A glycine, the smallest residue of all, ends the target's chain and sits beside a site built mostly from helices and loops. The target is an SCP-2 sterol transfer family protein from Pseudomonadota, and the binder is a nanobody.

Target sequence: MSEFIQKIVTGINGKIDGVDMSKSIALNIKDEGFIIIDDQGARAEEAEADCTISCSAKTFKGLVDGSVNPMTAVMMGKIKIGGDKMVAMNLGKIFG

Starting nanobody: QVQLVESGGGMVQPGGSLRLSCAASGFTFSDSNFHWVRRAPGKGPEWVSTIDNIAGLTSYADSVEGRFTISRDNAKNTLYLQMNSLKPEDTALYYCAKLSNENFYTRTLYWGQGTQVTVSS

The predicted pose of the binder on its target:
């Protein structure tokens, strides 16, 4: 498990309290690994989820810090959001 | 209300150092991502550096990497930019900015009044 993934998992778990995760989110970060987020928290695990977000580590850093607009990134092919795209709204409560 | 107040600017000789501060209020500081942006005379805004709220990951524009360091003190609600090896081309009005995520898909930009950095002999 990469140090990058471990830092992200730890950070998400520090911010997830009070966020509705009854539907799950999978993060597939190219060349770094996989994260699943559900009602049991975030962990470094490849899993099926209600919403899946796939991107490079560079693009993911921009999604977290707000510098990348998700809709523009989808249009440019920098991210793929699969499944229930409305579930991804809960990441806004985590990423701040 | 979200407020960001920059300070620490001034005049310095080439090769010198300054530390900028950004005092923040009106929101949960530890949940926020922060950016430094600068505007040189007669030019548009230029992104300088970013720090996130999840893993503390930082990034820098090529023109400042290795010379500038962004940091945050969540206990003091304060963002910093340590600027070393300053050059005349670093002369600009420096802003701290918060780019808030409203629902993952929507972004709201907040910024302060700026603090002037002038690097000249």
């Amino acid at each position: 498990m990469s140090e990058f993934i471990q830092k992200i998992v730890t950070g998400i778990n520090g911010k997830i309290d009070g966020v509705d995760m009854s539907k799950s989110i999978a993060l597939n970060i190219k060349d770094e690994g996989f994260i699943i987020i559900d009602d049991q928290g975030a962990r470094a695990e490849e899993a099926e989820a209600d919403c899946t977000i796939s991107c490079s580590a560079k693009t993911f850093k921009g999604l977290v810090d707000g510098s990348v607009n998700p809709m523009t990134a989808v249009m440019m092919g920098k991210i793929k959001i699969g499944g229930d795209k409305m579930v991804a709204m809960n990441l806004g409560k985590i990423f701040g | 209300q979200v407020q960001l107040v920059e300070s620490g600017g001034g005049m310095v000789q080439p090769g010198g150092s300054l530390r900028l501060s950004c005092a923040a209020s009106g929101f949960t500081f530890s949940d926020s991502n922060f950016h430094w942006v600068r505007r040189a005379p007669g030019k548009g805004p230029e992104w300088v550096s970013t720090i996130d709220n999840i893993a503390g990951l930082t990034s820098y524009a090529d023109s400042v990497e290795g010379r500038f360091t962004i940091s945050r003190d969540n206990a003091k609600n304060t963002l910093y930019l340590q600027m070393n090896s300053l050059k005349p081309e670093d002369t600009a009005l420096y802003y701290c900015a918060k780019l808030s995520n409203e629902n993952f898909y929507t972004r709201t930009l907040y910024w302060g009044q700026g603090t002037q950095v002038t690097v000249s002999s």

All structures and binding outcomes here are computer predictions, and none has been measured. Residues are numbered sequentially along each chain, without an antibody scheme. Every swap is made in the nanobody and judged against the current lead, initially the starting design.

## Step 1: N33E/A55I

What happens with a glutamate in CDR1 and an isoleucine in CDR2?

Prediction: Computed binding goes down with N33E/A55I. Neither design can be placed reliably on the target, so contacts offer no explanation, and the two swaps cannot be separated.

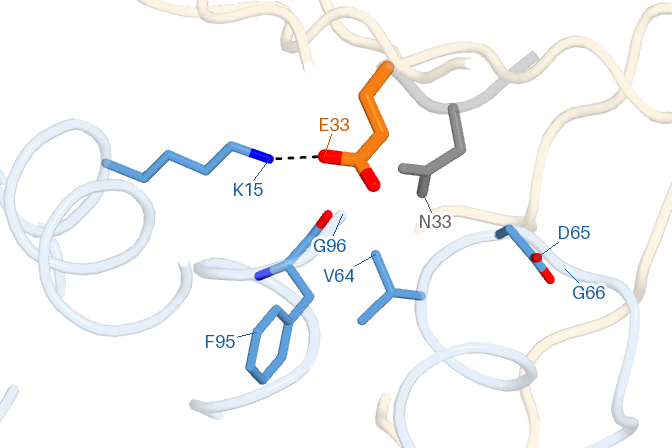
N33E, with the old side chain gray and the new one orange, near target K15, D65, F95 and G96 in blue. The close-ups each come from a single predicted structure, whose polar contacts are dashed; the text counts only contacts that most of the models share.

## Step 2: Y105F

Does it matter if this CDR3 ring sheds its hydroxyl?

Prediction: The predicted effect of Y105F is negative. Phenylalanine lacks tyrosine's hydrogen-bonding group, which may matter, though both poses are uncertain.

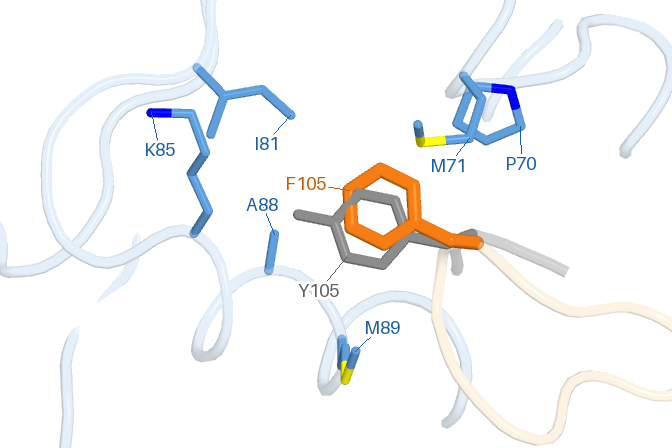
Y105F with target P70, M71, I81, K85, A88 and M89.

## Step 3: D52F

How does an aromatic ring compare with an acid in CDR2?

Prediction: D52F is predicted to be deleterious. It removes a charge and adds bulk at once, and no dependable structure shows which counts.

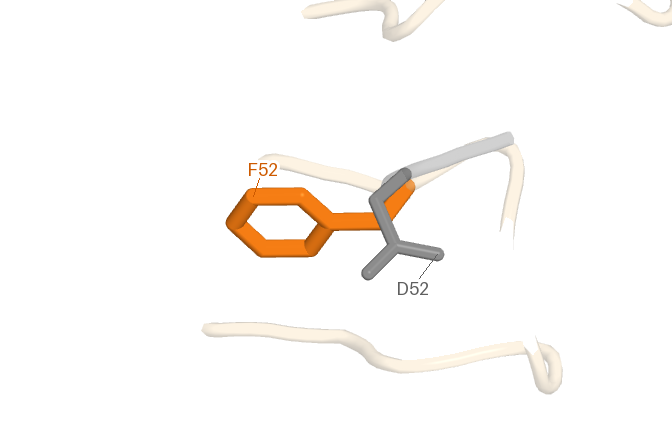
D52F, with the old binder overlaid on the new pose and no target residue near enough to draw.

## Step 4: S30D

What does an extra negative charge do in CDR1?

Prediction: S30D is predicted to be neutral and is not kept. The nanobody's placement is unresolved with either residue.

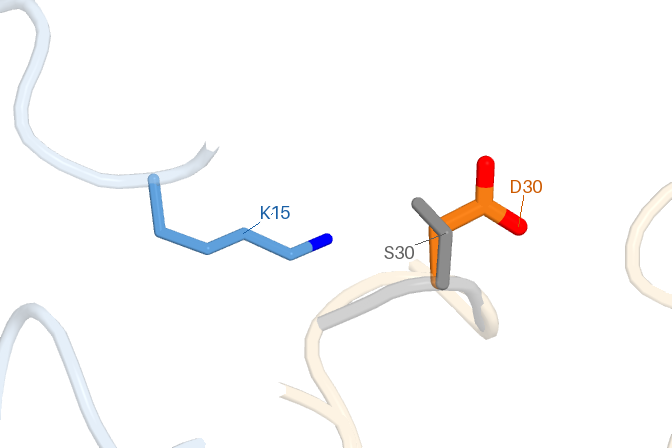
S30D with target K15.

## Step 5: N101S

What if this CDR3 amide becomes a short alcohol?

Prediction: With N101S, computed binding goes down. Serine is still polar but has less reach; the poses are too doubtful to reveal a cause.

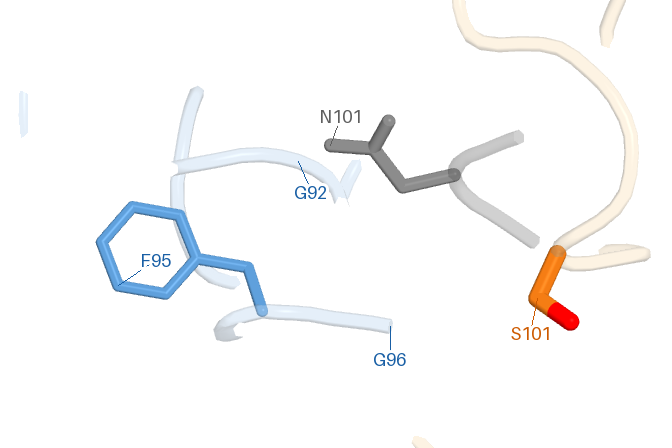
N101S near target G92, F95 and G96.

## Step 6: R107F

How does phenylalanine fare in place of a CDR3 arginine?

Prediction: R107F has a negative predicted effect. A flexible, charged hydrogen-bond donor gives way to a nonpolar ring, but there are no trustworthy contacts to compare.

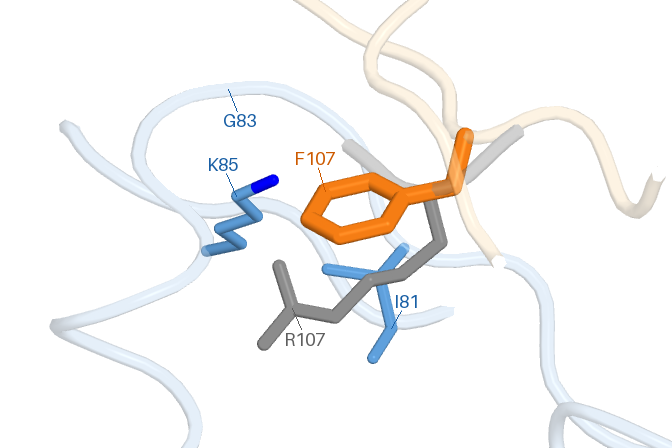
R107F near target I81, G83 and K85, with the old binder overlaid on the new pose.

## Step 7: N103Q

Does lengthening a CDR3 amide by one carbon change anything?

Prediction: N103Q is predicted to be deleterious, for reasons the unsettled poses leave open. The starting design remains the current lead.

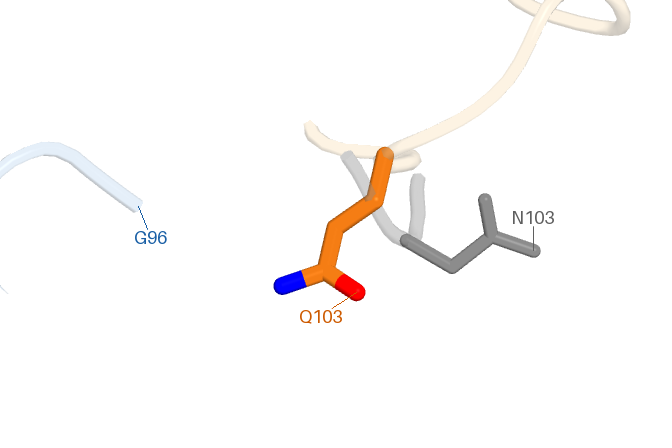
N103Q near target G96, with the old binder overlaid on the new pose.

## Step 8: D52S/N101T

What comes of placing small hydroxyl side chains in CDR2 and CDR3 together?

Prediction: Computed binding goes up with D52S/N101T, and both swaps carry forward. The nanobody now has a well-defined pose, with its S52 against target D65 and its T101 against the target's terminal G96.

An aspartate at 52 would plausibly be repelled by target D65, whereas serine is small and uncharged. Threonine offers a methyl for packing as well as a hydroxyl. Neither swap is tested alone, so the credit belongs to the pair.

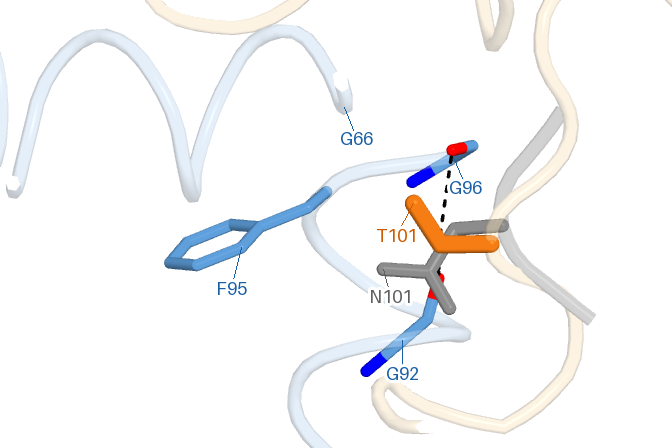
N101T with target G66, G92, F95 and G96.

## Step 9: R107L/L109D

What if CDR3 trades a positive charge at one position for a negative charge at another?

Prediction: The predicted effect of R107L/L109D is strongly negative. Neither original residue touches the target consistently, yet the variant has no settled pose. The contacts do not explain this, and either swap could be responsible.

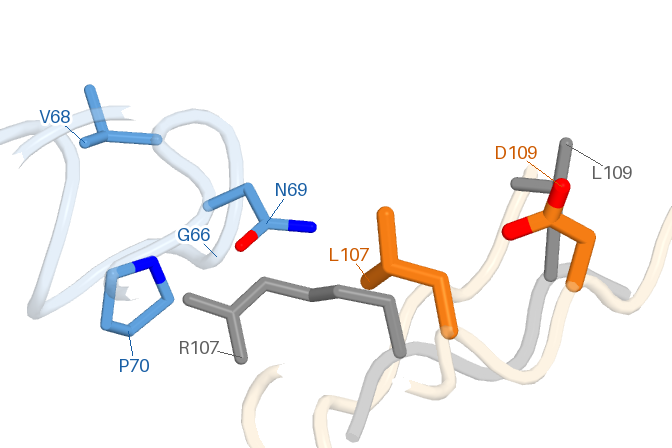
R107L/L109D overlaid on the earlier pose, near target G66, V68, N69 and P70.

## Step 10: S52R

How does a long, positive side chain do at position 52?

Prediction: Computed binding goes down sharply with S52R. Serine rests against target D65, while the arginine variant cannot be placed with confidence despite the opposite charges. Together with D52F, this suggests there is little room here.

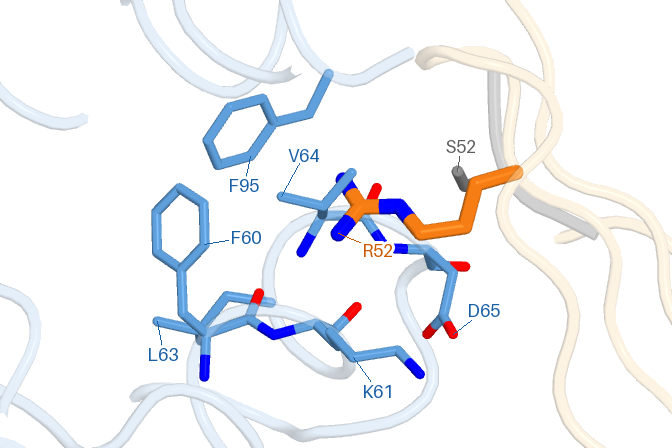
S52R overlaid on the earlier pose, near target F60, K61, V64, D65 and F95.

## Step 11: S100E

What follows when a CDR3 serine becomes glutamate?

Prediction: S100E is predicted to be strongly deleterious. Serine makes no lasting target contact, but the pose becomes uncertain with glutamate. Repulsion from the carboxylate ending the target's chain is one untested possibility.

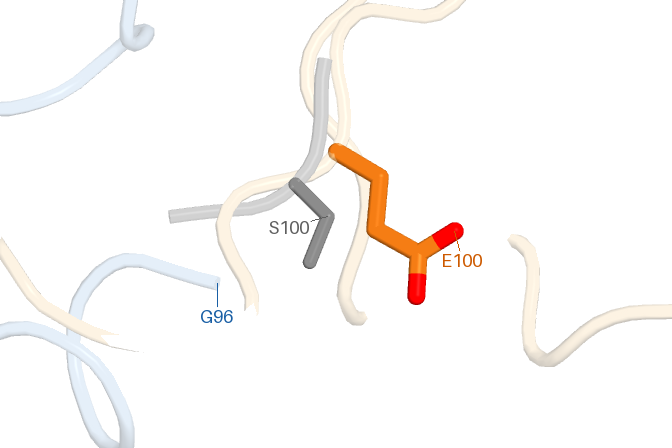
S100E with target G96.

## Step 12: N103T

How does threonine compare with asparagine at position 103?

Prediction: N103T has a large negative predicted effect. Asparagine lies against target M89, and the defined pose disappears with threonine. Branching next to the backbone may disturb that fit or the loop's shape.

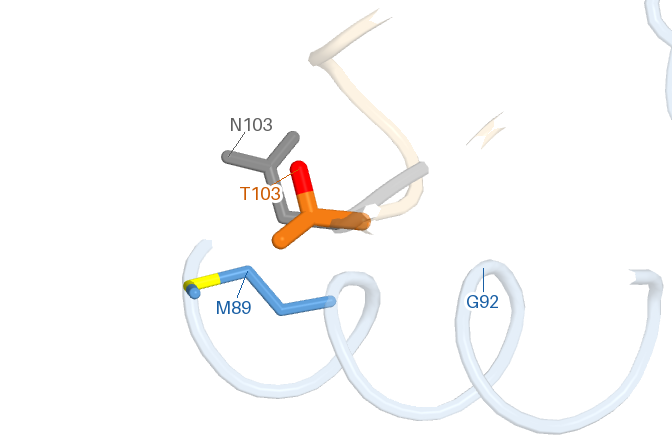
N103T with target M89 and G92.

## Step 13: N103Y

And what about tyrosine at the same position?

Prediction: With N103Y, computed binding goes down steeply. Aromatic rings often pair well with methionine, but here asparagine's contact with target M89 gives way to an unreliable pose. Glutamine, threonine and tyrosine all fall short, suggesting that asparagine's particular geometry matters.

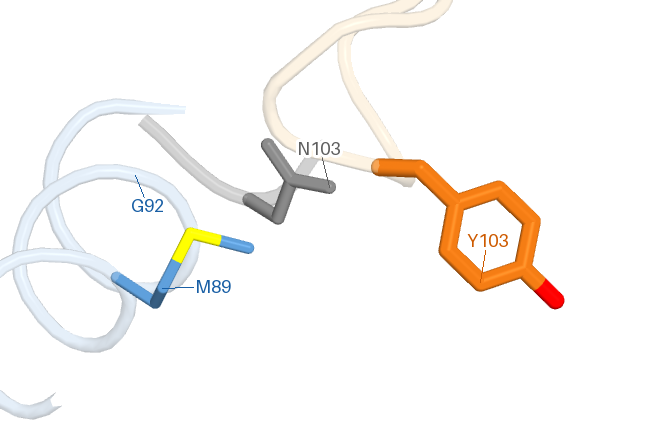
N103Y with target M89 and G92.

## Step 14: A55W/T101R

What do two larger side chains do, one in CDR2 and one in CDR3?

Prediction: A55W/T101R is predicted to be highly deleterious. In the current lead, A55 meets target K7 and T101 meets target G96; the variant has no dependable placement. Crowding at either spot is a reasonable inference.

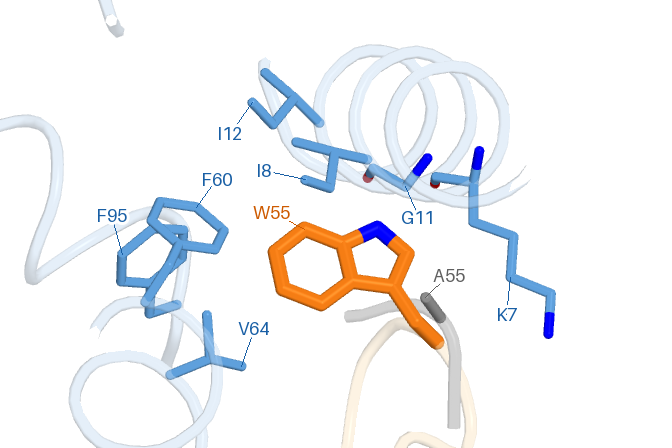
A55W among target K7, I8, G11, I12, V64 and F95.

## Step 15: Y105A

What if the ring at position 105 is replaced by alanine's methyl?

Prediction: Computed binding goes far down with Y105A. Tyrosine nestles among target M71, I81, K85, A88 and M89 and hydrogen-bonds to the K85 backbone. Alanine cannot span this largely nonpolar patch, and the pose becomes uncertain. Given Y105F, both ring and hydroxyl probably contribute.

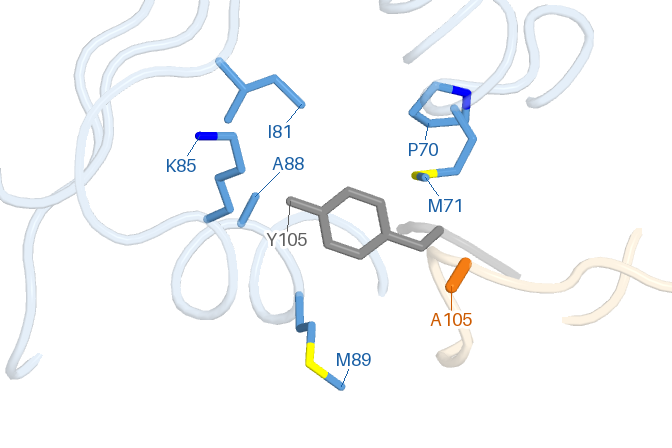
Y105A overlaid on the earlier pose, with target M71, I81, K85, A88 and M89.

## Step 16: L99V

What happens when a CDR3 leucine is shortened to valine?

Prediction: The predicted effect of L99V is strongly positive, and the swap joins the current lead. Both residues touch target G66, so the contact changes lie elsewhere. Binder H35 now meets target S67, and binder L57 reaches target F4 and I8. Meanwhile, binder I54 leaves target I8, and binder F104 leaves target M89. The shorter side chain may let the whole nanobody settle differently against the target's loop.

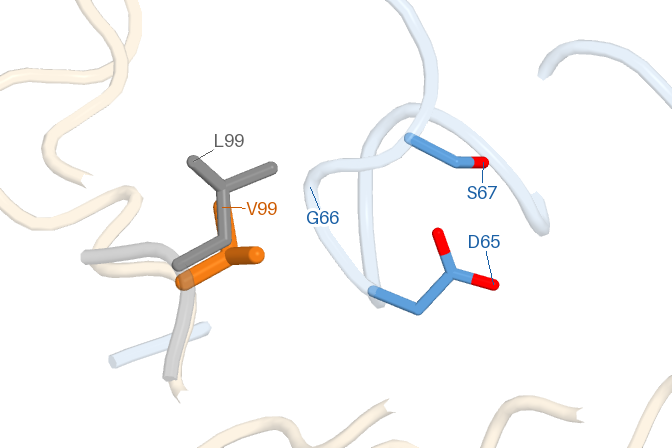
L99V with target D65, G66 and S67.

## Step 17: L109Y

How does tyrosine fare in place of leucine late in CDR3?

Prediction: L109Y is predicted to be beneficial and is kept. Leucine has no consistent target contact, while tyrosine just grazes target G66. So light a touch does not fully explain the gain.

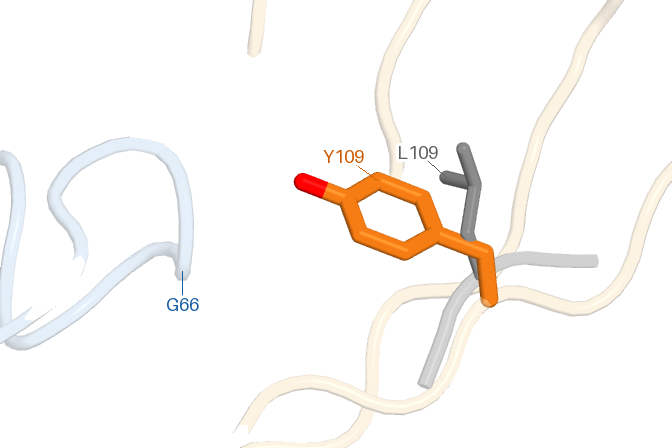
L109Y with target G66.

## What this target wants

The best design overall is D52S/L99V/N101T/L109Y, with a confidently modelled interface and computed binding far above that of the start.

Final nanobody: QVQLVESGGGMVQPGGSLRLSCAASGFTFSDSNFHWVRRAPGKGPEWVSTISNIAGLTSYADSVEGRFTISRDNAKNTLYLQMNSLKPEDTALYYCAKVSTENFYTRTYYWGQGTQVTVSS

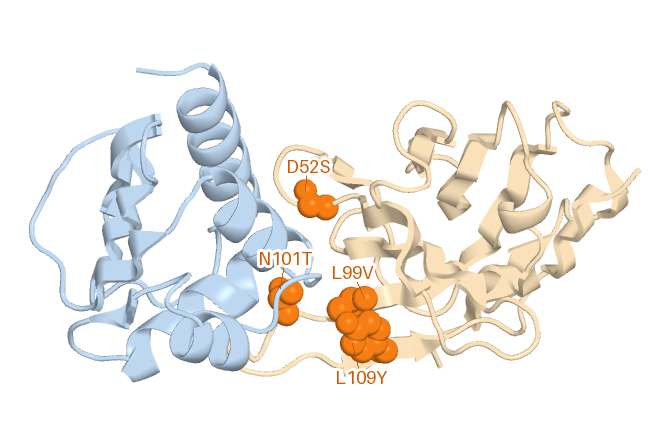
The whole final complex, with the target pale blue, the binder pale orange and side chains that differ from the start as orange spheres.

The predictions favor aromatic CDR3 residues on the target's nonpolar patch. Binder Y105 lies among target M71, I81, A88 and M89 and hydrogen-bonds to the K85 backbone. Binder F104, never varied, covers target I53, P70, A88, L91 and G92.

Around the target's D65 to V68 stretch and its chain end, they favor compact, uncharged residues: serine at binder position 52, valine at 99 and threonine at 101. Exposed target backbone supplies hydrogen-bond partners here. Binder T101 bonds to target G96, binder N33 to target F95 and G96, binder H35 to target D65, and the longer binder R107 to target G66 and V68. Asparagine is preferred at binder position 103, and tyrosine at 109.

Target K15 is met by a salt bridge from binder D31 and hydrogen bonds from binder N53 and the S30 backbone. Beside it, binder I54 packs against target V64, I94 and F95. These roles rest on the modelled structure alone.

The predictions argue against bulk at binder position 52, glutamate at 100, and trimming the tyrosine at 105. They also disfavor replacing binder R107 with a nonpolar residue and, on evidence from paired swaps only, enlarging 55 or 101 and placing an acid at 33, 52 or 109.